The surface this nanobody covers on ThiS, a bacterial sulfur carrier protein, combines exposed strands, neighboring loops and a hydrophobic stretch leading into a glycine-rich tail.

Target sequence: MVCVKVNGRQETLPENYTITQLLSQKELDASYVVVQLNFEIIERSLLSETILNEGDQLEILKFLGGG

Starting nanobody: EVQLVESGGRLVRTGGSLRLSCAASGDTSNVRLVGWFRQAPGKEREVVAEIILRFNKAWHADFVKGRFTISRDNAKNTVYLQMNSLKPEDTAVYYCAAADDDEDDPEYTHWGQGTQVTVSS

Computed backbone of the complex, before any changes:
């Protein structure tokens, strides 16, 4: 289990957990979000291969009217 | 308080282009998201495009993709909608709207008065 900060809140996640898996757990559509990991924007095409590690800081920003 | 004023709507022919402007005034420091919406007579208001200001990242609805582009001028409190290849179906009142940075319950709470776009055949 790894501990990450998501939108300012601590969450405990399985090891080898991808951003795509986190979005699915939160019922978020990847086409309607922008993801910042450790102050870098992660391109949508890279979400499924980006693994969340201990101490990572993640911000997920949603488009509102598109959802 | 944030105030939004749209401008640039007018009559154009099919295939024409227009650029709409949304000028913001007041305290815009908390505005996270700006969107363009449209409402044709007898239809529900629908989202056209949105921009997340912090990252300058945009989303466009499928029915306008490739034809309309939302953008902003960083030096001005102004968001634009560039509309190309206009069709009669694009005839509507276009509204800009803004959402504050409320991480628990963000919603569009600031709306302009609308600007009429009419596309003739």
């Amino acid at each position: 289990m790894v501990c990450v900060k998501v939108n300012g809140r601590q969450e405990t996640l399985p090891e080898n957990y991808t951003i795509t898996q986190l979005l699915s757990q939160k019922e978020l559509d990847a086409s309607y979000v922008v993801v910042q990991l450790n102050f870098e924007i992660i391109e949508r095409s890279l979400l499924s291969e980006t693994i969340l590690n201990e101490g990572d800081q993640l911000e997920i920003l949603k488009f509102l009217g598109g959802g | 308080e944030v105030q939004l004023v749209e401008s640039g709507g007018r009559l154009v022919r099919t295939g024409g282009s227009l650029r709409l402007s949304c000028a913001a005034s007041g305290d815009t420091s908390n505005v996270r998201l700006v969107g363009w919406f449209r409402q044709a007579p007898g239809k529900e208001r629908e989202v056209v495009a949105e921009i997340i200001l912090r990252f300058n990242k945009a989303w466009h609805a499928d029915f306008v993709k490739g034809r309309f582009t939302i953008s902003r001028d960083n030096a001005k409190n102004t968001v634009y909608l560039q509309m190309n290849s206009l069709k009669p179906e694009d005839t509507a009142v276009y509204y800009c709207a803004a959402a504050d940075d409320d991480e628990d319950d963000p919603e569009y709470t600031h709306w302009g008065q609308g600007t009429q776009v009419t596309v003739s055949s």

The target's strands supply V34, Q36, E59, L61 and K62, while its loops and tail include Y32, I41 and F63 to G66. Numbering is sequential along each chain, not by an antibody scheme. All structures and binding outcomes here are computed, with no experiment behind them. Each mutant is built on and compared with the baseline, the best design so far.

## Mutant 1

Problem: What follows from F to L at position 55 (CDR2) and Y to H at position 108 (CDR3)?

Solution: Predicted binding is weaker. In the baseline, F55 covers target V34, Q36, I41 and L61, and Y108 rests against target L64. Both replacements may sacrifice hydrophobic contact, but the mutant cannot be placed reliably.

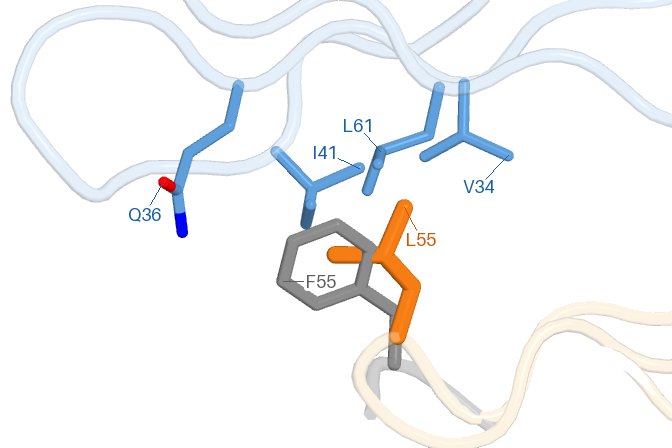
F to L at position 55, with the old side chain gray, the new one orange, and target V34, Q36, I41 and L61 blue. These views use one predicted model apiece and draw its polar contacts as dashes; only those that persist from model to model count as bonds in the text.

## Mutant 2

Problem: What about R to L at position 32 (CDR1) with R to K at position 54 (CDR2)?

Solution: The pair is expected to enhance affinity and joins the baseline. L32 settles against target L61, which R32 only grazes, plausibly a better hydrophobic match. K54 preserves the salt bridge to target E59, and binder E103 gains one to target R9.

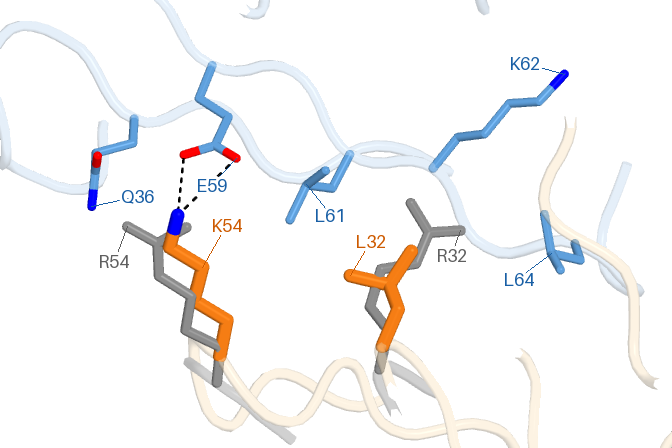
R to L at position 32 and R to K at position 54, near target E59, L61 and K62.

## Mutant 3

Problem: How do F to Q at position 55 and D to Y at position 104 (CDR3) fare?

Solution: Predicted binding is far weaker, and no dependable pose emerges. D104 has no stable target partner in the baseline. Polar glutamine may poorly suit the largely hydrophobic patch under F55, though either replacement could be responsible.

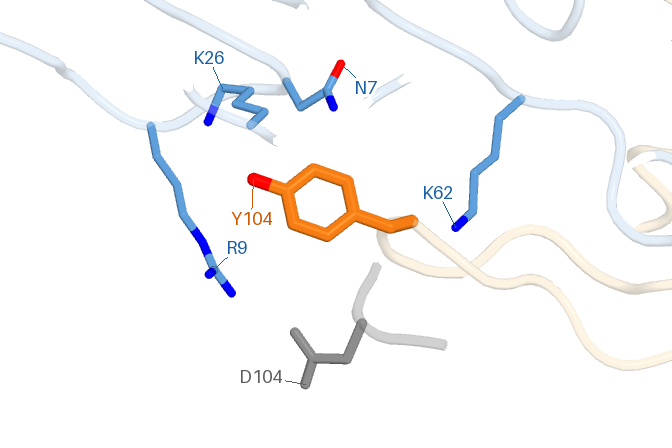
D to Y at position 104, with target N7, R9, K26 and K62.

## Mutant 4

Problem: What happens with F to K at position 55 and P to F at position 106 (CDR3)?

Solution: Affinity is expected to fall sharply. Lysine brings charge to the F55 patch, and phenylalanine removes a rigid proline lying against target L64. Either could disturb the fit, but the mutant's placement is uncertain.

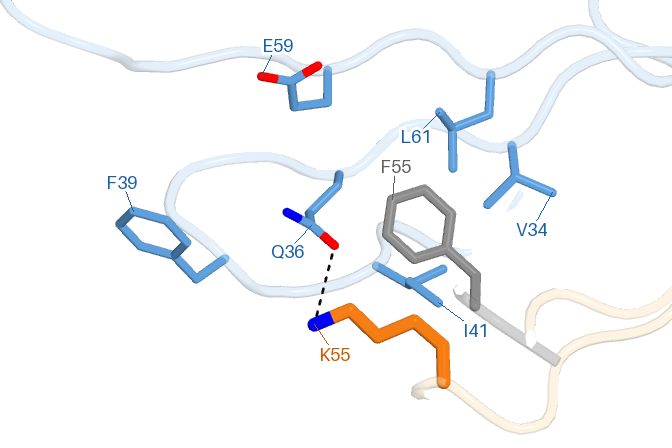
F to K at position 55, with target V34, Q36, I41 and L61.

## Mutant 5

Problem: What comes of L to V at position 32 and F to V at position 55?

Solution: Predicted binding is stronger, so both carry forward. V55 keeps target Q36, I41 and L61 but not V34, and binder K57 now reaches target I41. The binder loses contacts from position 32 to target L61, L33 to target F63 and K54 to target E59, so contacts alone hardly explain the gain.

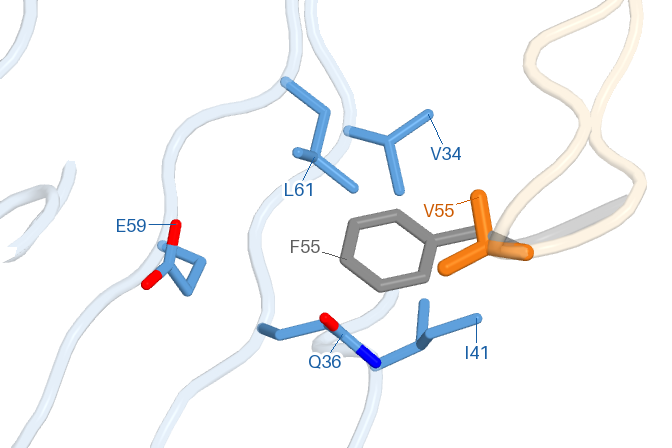
F to V at position 55, beside target V34, Q36, I41 and L61.

## Mutant 6

Problem: How does the design respond to V to R at position 55 and P to Y at position 106?

Solution: These replacements are expected to reduce affinity greatly. Yet R55 hydrogen-bonds to target Q36, both R55 and K54 pair with target E59, and Y106 bonds to the target's K62 backbone. Binder positions 55 and 57 both lose target I41, which may matter more than the added polar contacts.

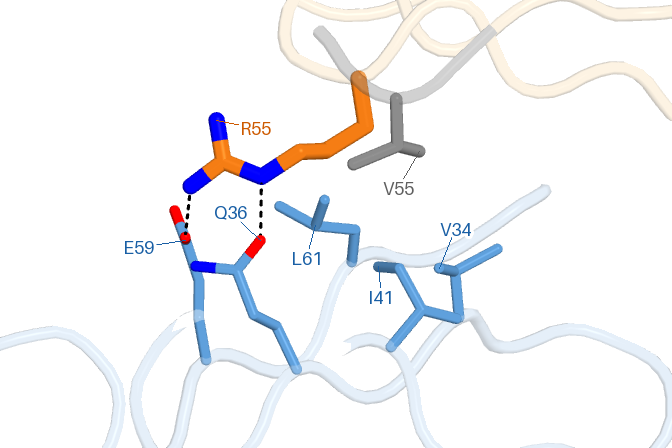
V to R at position 55, with target Q36, I41, E59 and L61.

## Mutant 7

Problem: What is the effect of L to D at position 33 (CDR1) and E to I at position 50 (CDR2)?

Solution: Predicted binding is about the same, and the baseline stays. L33 and E50 both lie against target F63 and L64, whereas D33 hydrogen-bonds to target Q36 and I50 meets target I41. The nanobody sits differently, so this does not show that the original arrangement tolerates them.

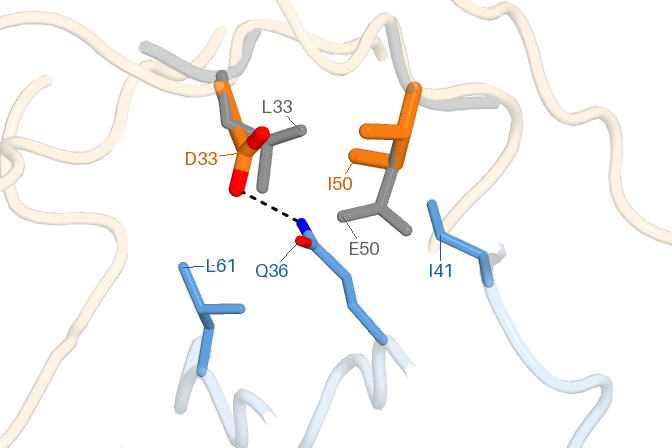
L to D at position 33 and E to I at position 50, with target Q36, I41 and L61.

## Mutant 8

Problem: What do K to V at position 54 and W to V at position 59, both in CDR2, do?

Solution: Much weaker binding is predicted, with no trustworthy pose. K54 only brushes target Q36 and E59, while W59 leans on target Y32 and F63. Losing that broad aromatic ring is the likelier cause, although it is not tested alone.

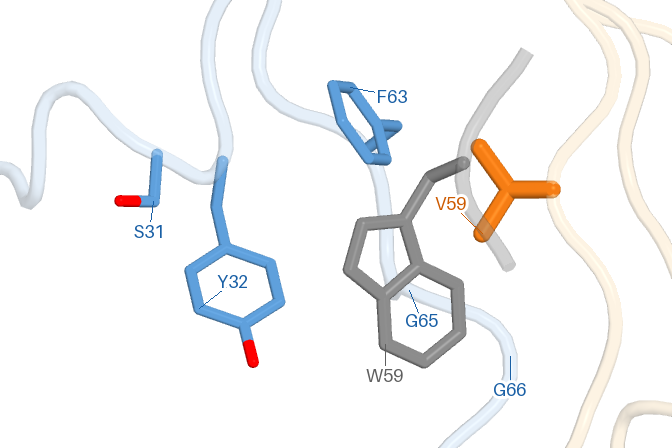
W to V at position 59, near target Y32, F63 and G66.

## Mutant 9

Problem: What does V to F at position 55 do by itself?

Solution: It is expected to reduce affinity. F55 regains target V34, K54 regains its salt bridge to target E59, and target G66 trades binder V47 for W59. Valine is thus preferred here despite reaching less of the target, perhaps because its compact shape lets CDR2 sit more comfortably.

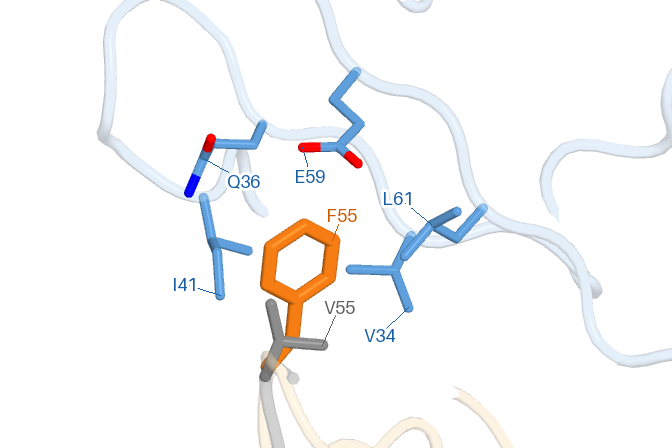
V to F at position 55, among target V34, Q36, I41 and L61.

## Mutant 10

Problem: How does V to Y at position 32 compare?

Solution: Predicted binding is stronger, and this mutant becomes the baseline. Binder V32 has no lasting contact, but tyrosine reaches the backbone of target K62 with a hydrogen bond, probably anchoring CDR1. Binder L33 also recovers target F63, while I52 loses target V34.

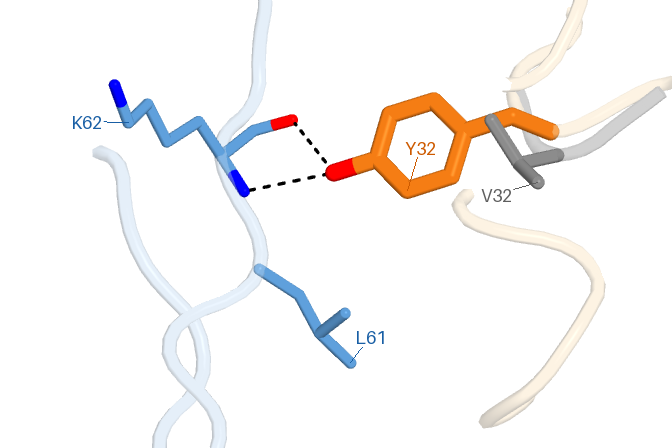
V to Y at position 32, beside target L61 and K62.

## Mutant 11

Problem: And K to Y at position 54?

Solution: Expected affinity drops. K54 lies at the fringe of target Q36 and E59, and Y54 finds no steady partner. Lysine's positive charge may help near that glutamate even without a persistent salt bridge.

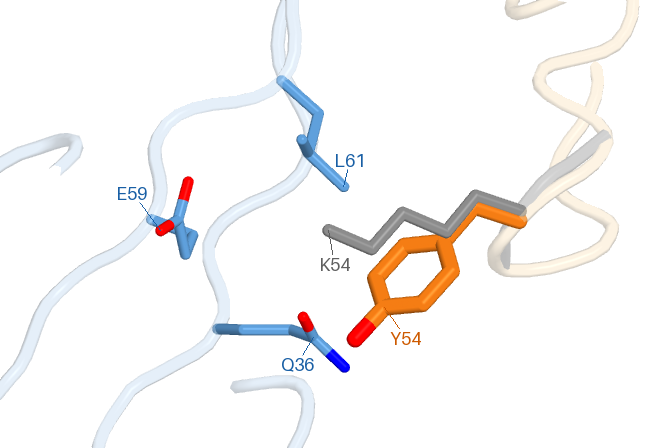
K to Y at position 54, with target Q36, E59 and L61.

## Mutant 12

Problem: What results from E to N at position 50 and Y to Q at position 108?

Solution: Predicted binding is far weaker, and the pose changes. E50 hydrogen-bonds to the backbone of target L64 and G65, whereas N50 bonds to target R44 and touches target V34 and F63. Q108 lacks tyrosine's contact with target L64. Together they appear to loosen the hold on the tail.

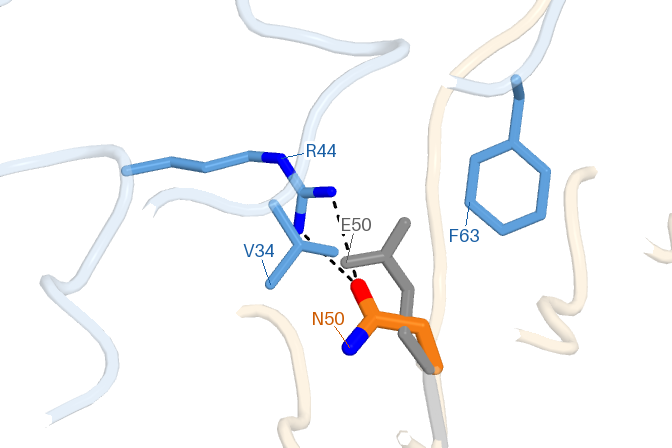
E to N at position 50, with target V34, R44 and F63.

## Mutant 13

Problem: Where do V to Y at position 55 and P to L at position 106 lead?

Solution: A large loss of affinity is expected, and the pose is unresolved. Tyrosine may be too bulky where V55 meets target I41 and L61. P106 scarcely reaches target L64, so any cost there may involve loop shape.

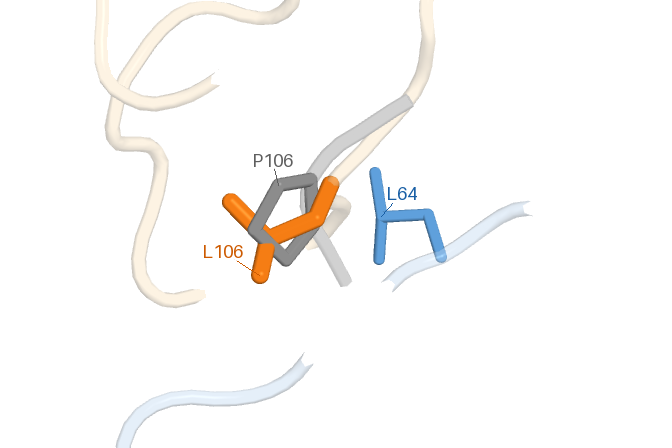
P to L at position 106, near target L64.

## Mutant 14

Problem: What about Y to F at position 32 with W to F at position 59?

Solution: Binding is predicted to weaken. F59 retains tryptophan's contacts with target Y32, F63 and G66, and I52 regains target V34. Binder F32, lacking a hydroxyl, loses the hydrogen bond to target K62. That is a plausible cause, though the smaller ring at 59 may contribute.

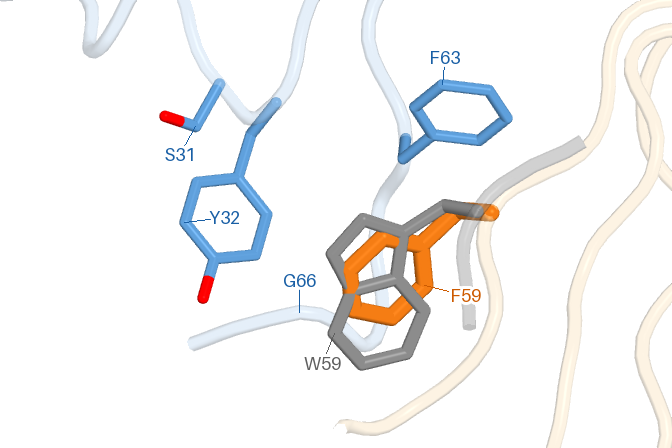
W to F at position 59, with target S31, Y32, F63 and G66.

## Mutant 15

Problem: How do W to T at position 59 and Y to L at position 108 perform?

Solution: They are expected to reduce affinity severely. In the baseline, W59 spans target Y32, F63 and G66, and Y108 meets target L64. Smaller side chains probably support the tail less well, but no reliable pose is available to show it.

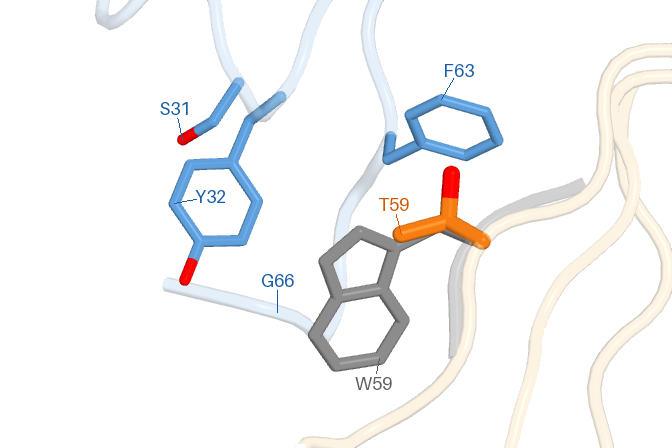
W to T at position 59, beside target Y32, F63 and G66.

## Mutant 16

Problem: What follows from E to Y at position 50 and P to Y at position 106?

Solution: Predicted binding is much weaker, with no convincing placement. Tyrosine is unlikely to reproduce E50's hydrogen bonds to the backbone of target L64 and G65, and removing the proline may also alter CDR3.

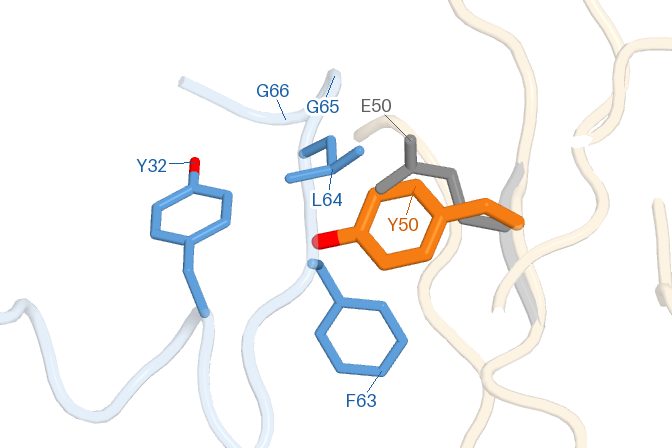
E to Y at position 50, with target F63, L64 and G65.

## What the target wants

The best design overall is mutant 10, with far stronger predicted binding than the start. It carries R to Y at position 32, R to K at position 54 and F to V at position 55, and its interface is modelled with moderate confidence.

Final nanobody: EVQLVESGGRLVRTGGSLRLSCAASGDTSNVYLVGWFRQAPGKEREVVAEIILKVNKAWHADFVKGRFTISRDNAKNTVYLQMNSLKPEDTAVYYCAAADDDEDDPEYTHWGQGTQVTVSS

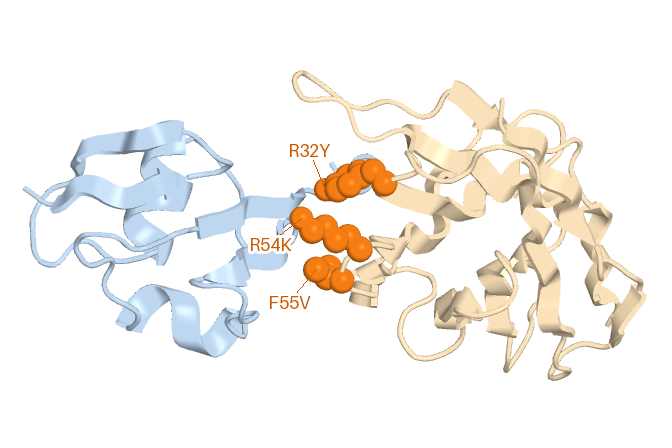
The final complex, with the target pale blue, the binder pale orange and side chains that differ from the start as orange spheres.

The predictions favor a binder that holds the target's tail by both backbone and side chains. Binder E50 hydrogen-bonds to the backbone of target L64 and G65, and binder Y32 to that of target K62. Hydrophobic and aromatic binder residues L33, I52, W59 and Y108 surround target F63 and L64, while framework V47 meets target G65.

Beside the strands, they favor compact valine over phenylalanine at position 55, against target I41 and L61, and lysine over tyrosine at position 54, near target E59. Binder K57 covers target V34 and I41.

The predictions discourage polar, charged or bulky residues at 55, smaller residues at 59 or 108, and large substitutes for P106. Replacing E50 shifts or unsettles the pose. Most of these cautions rest on paired replacements, so each position's share is uncertain, and extra contacts or salt bridges do not by themselves bring stronger predicted binding.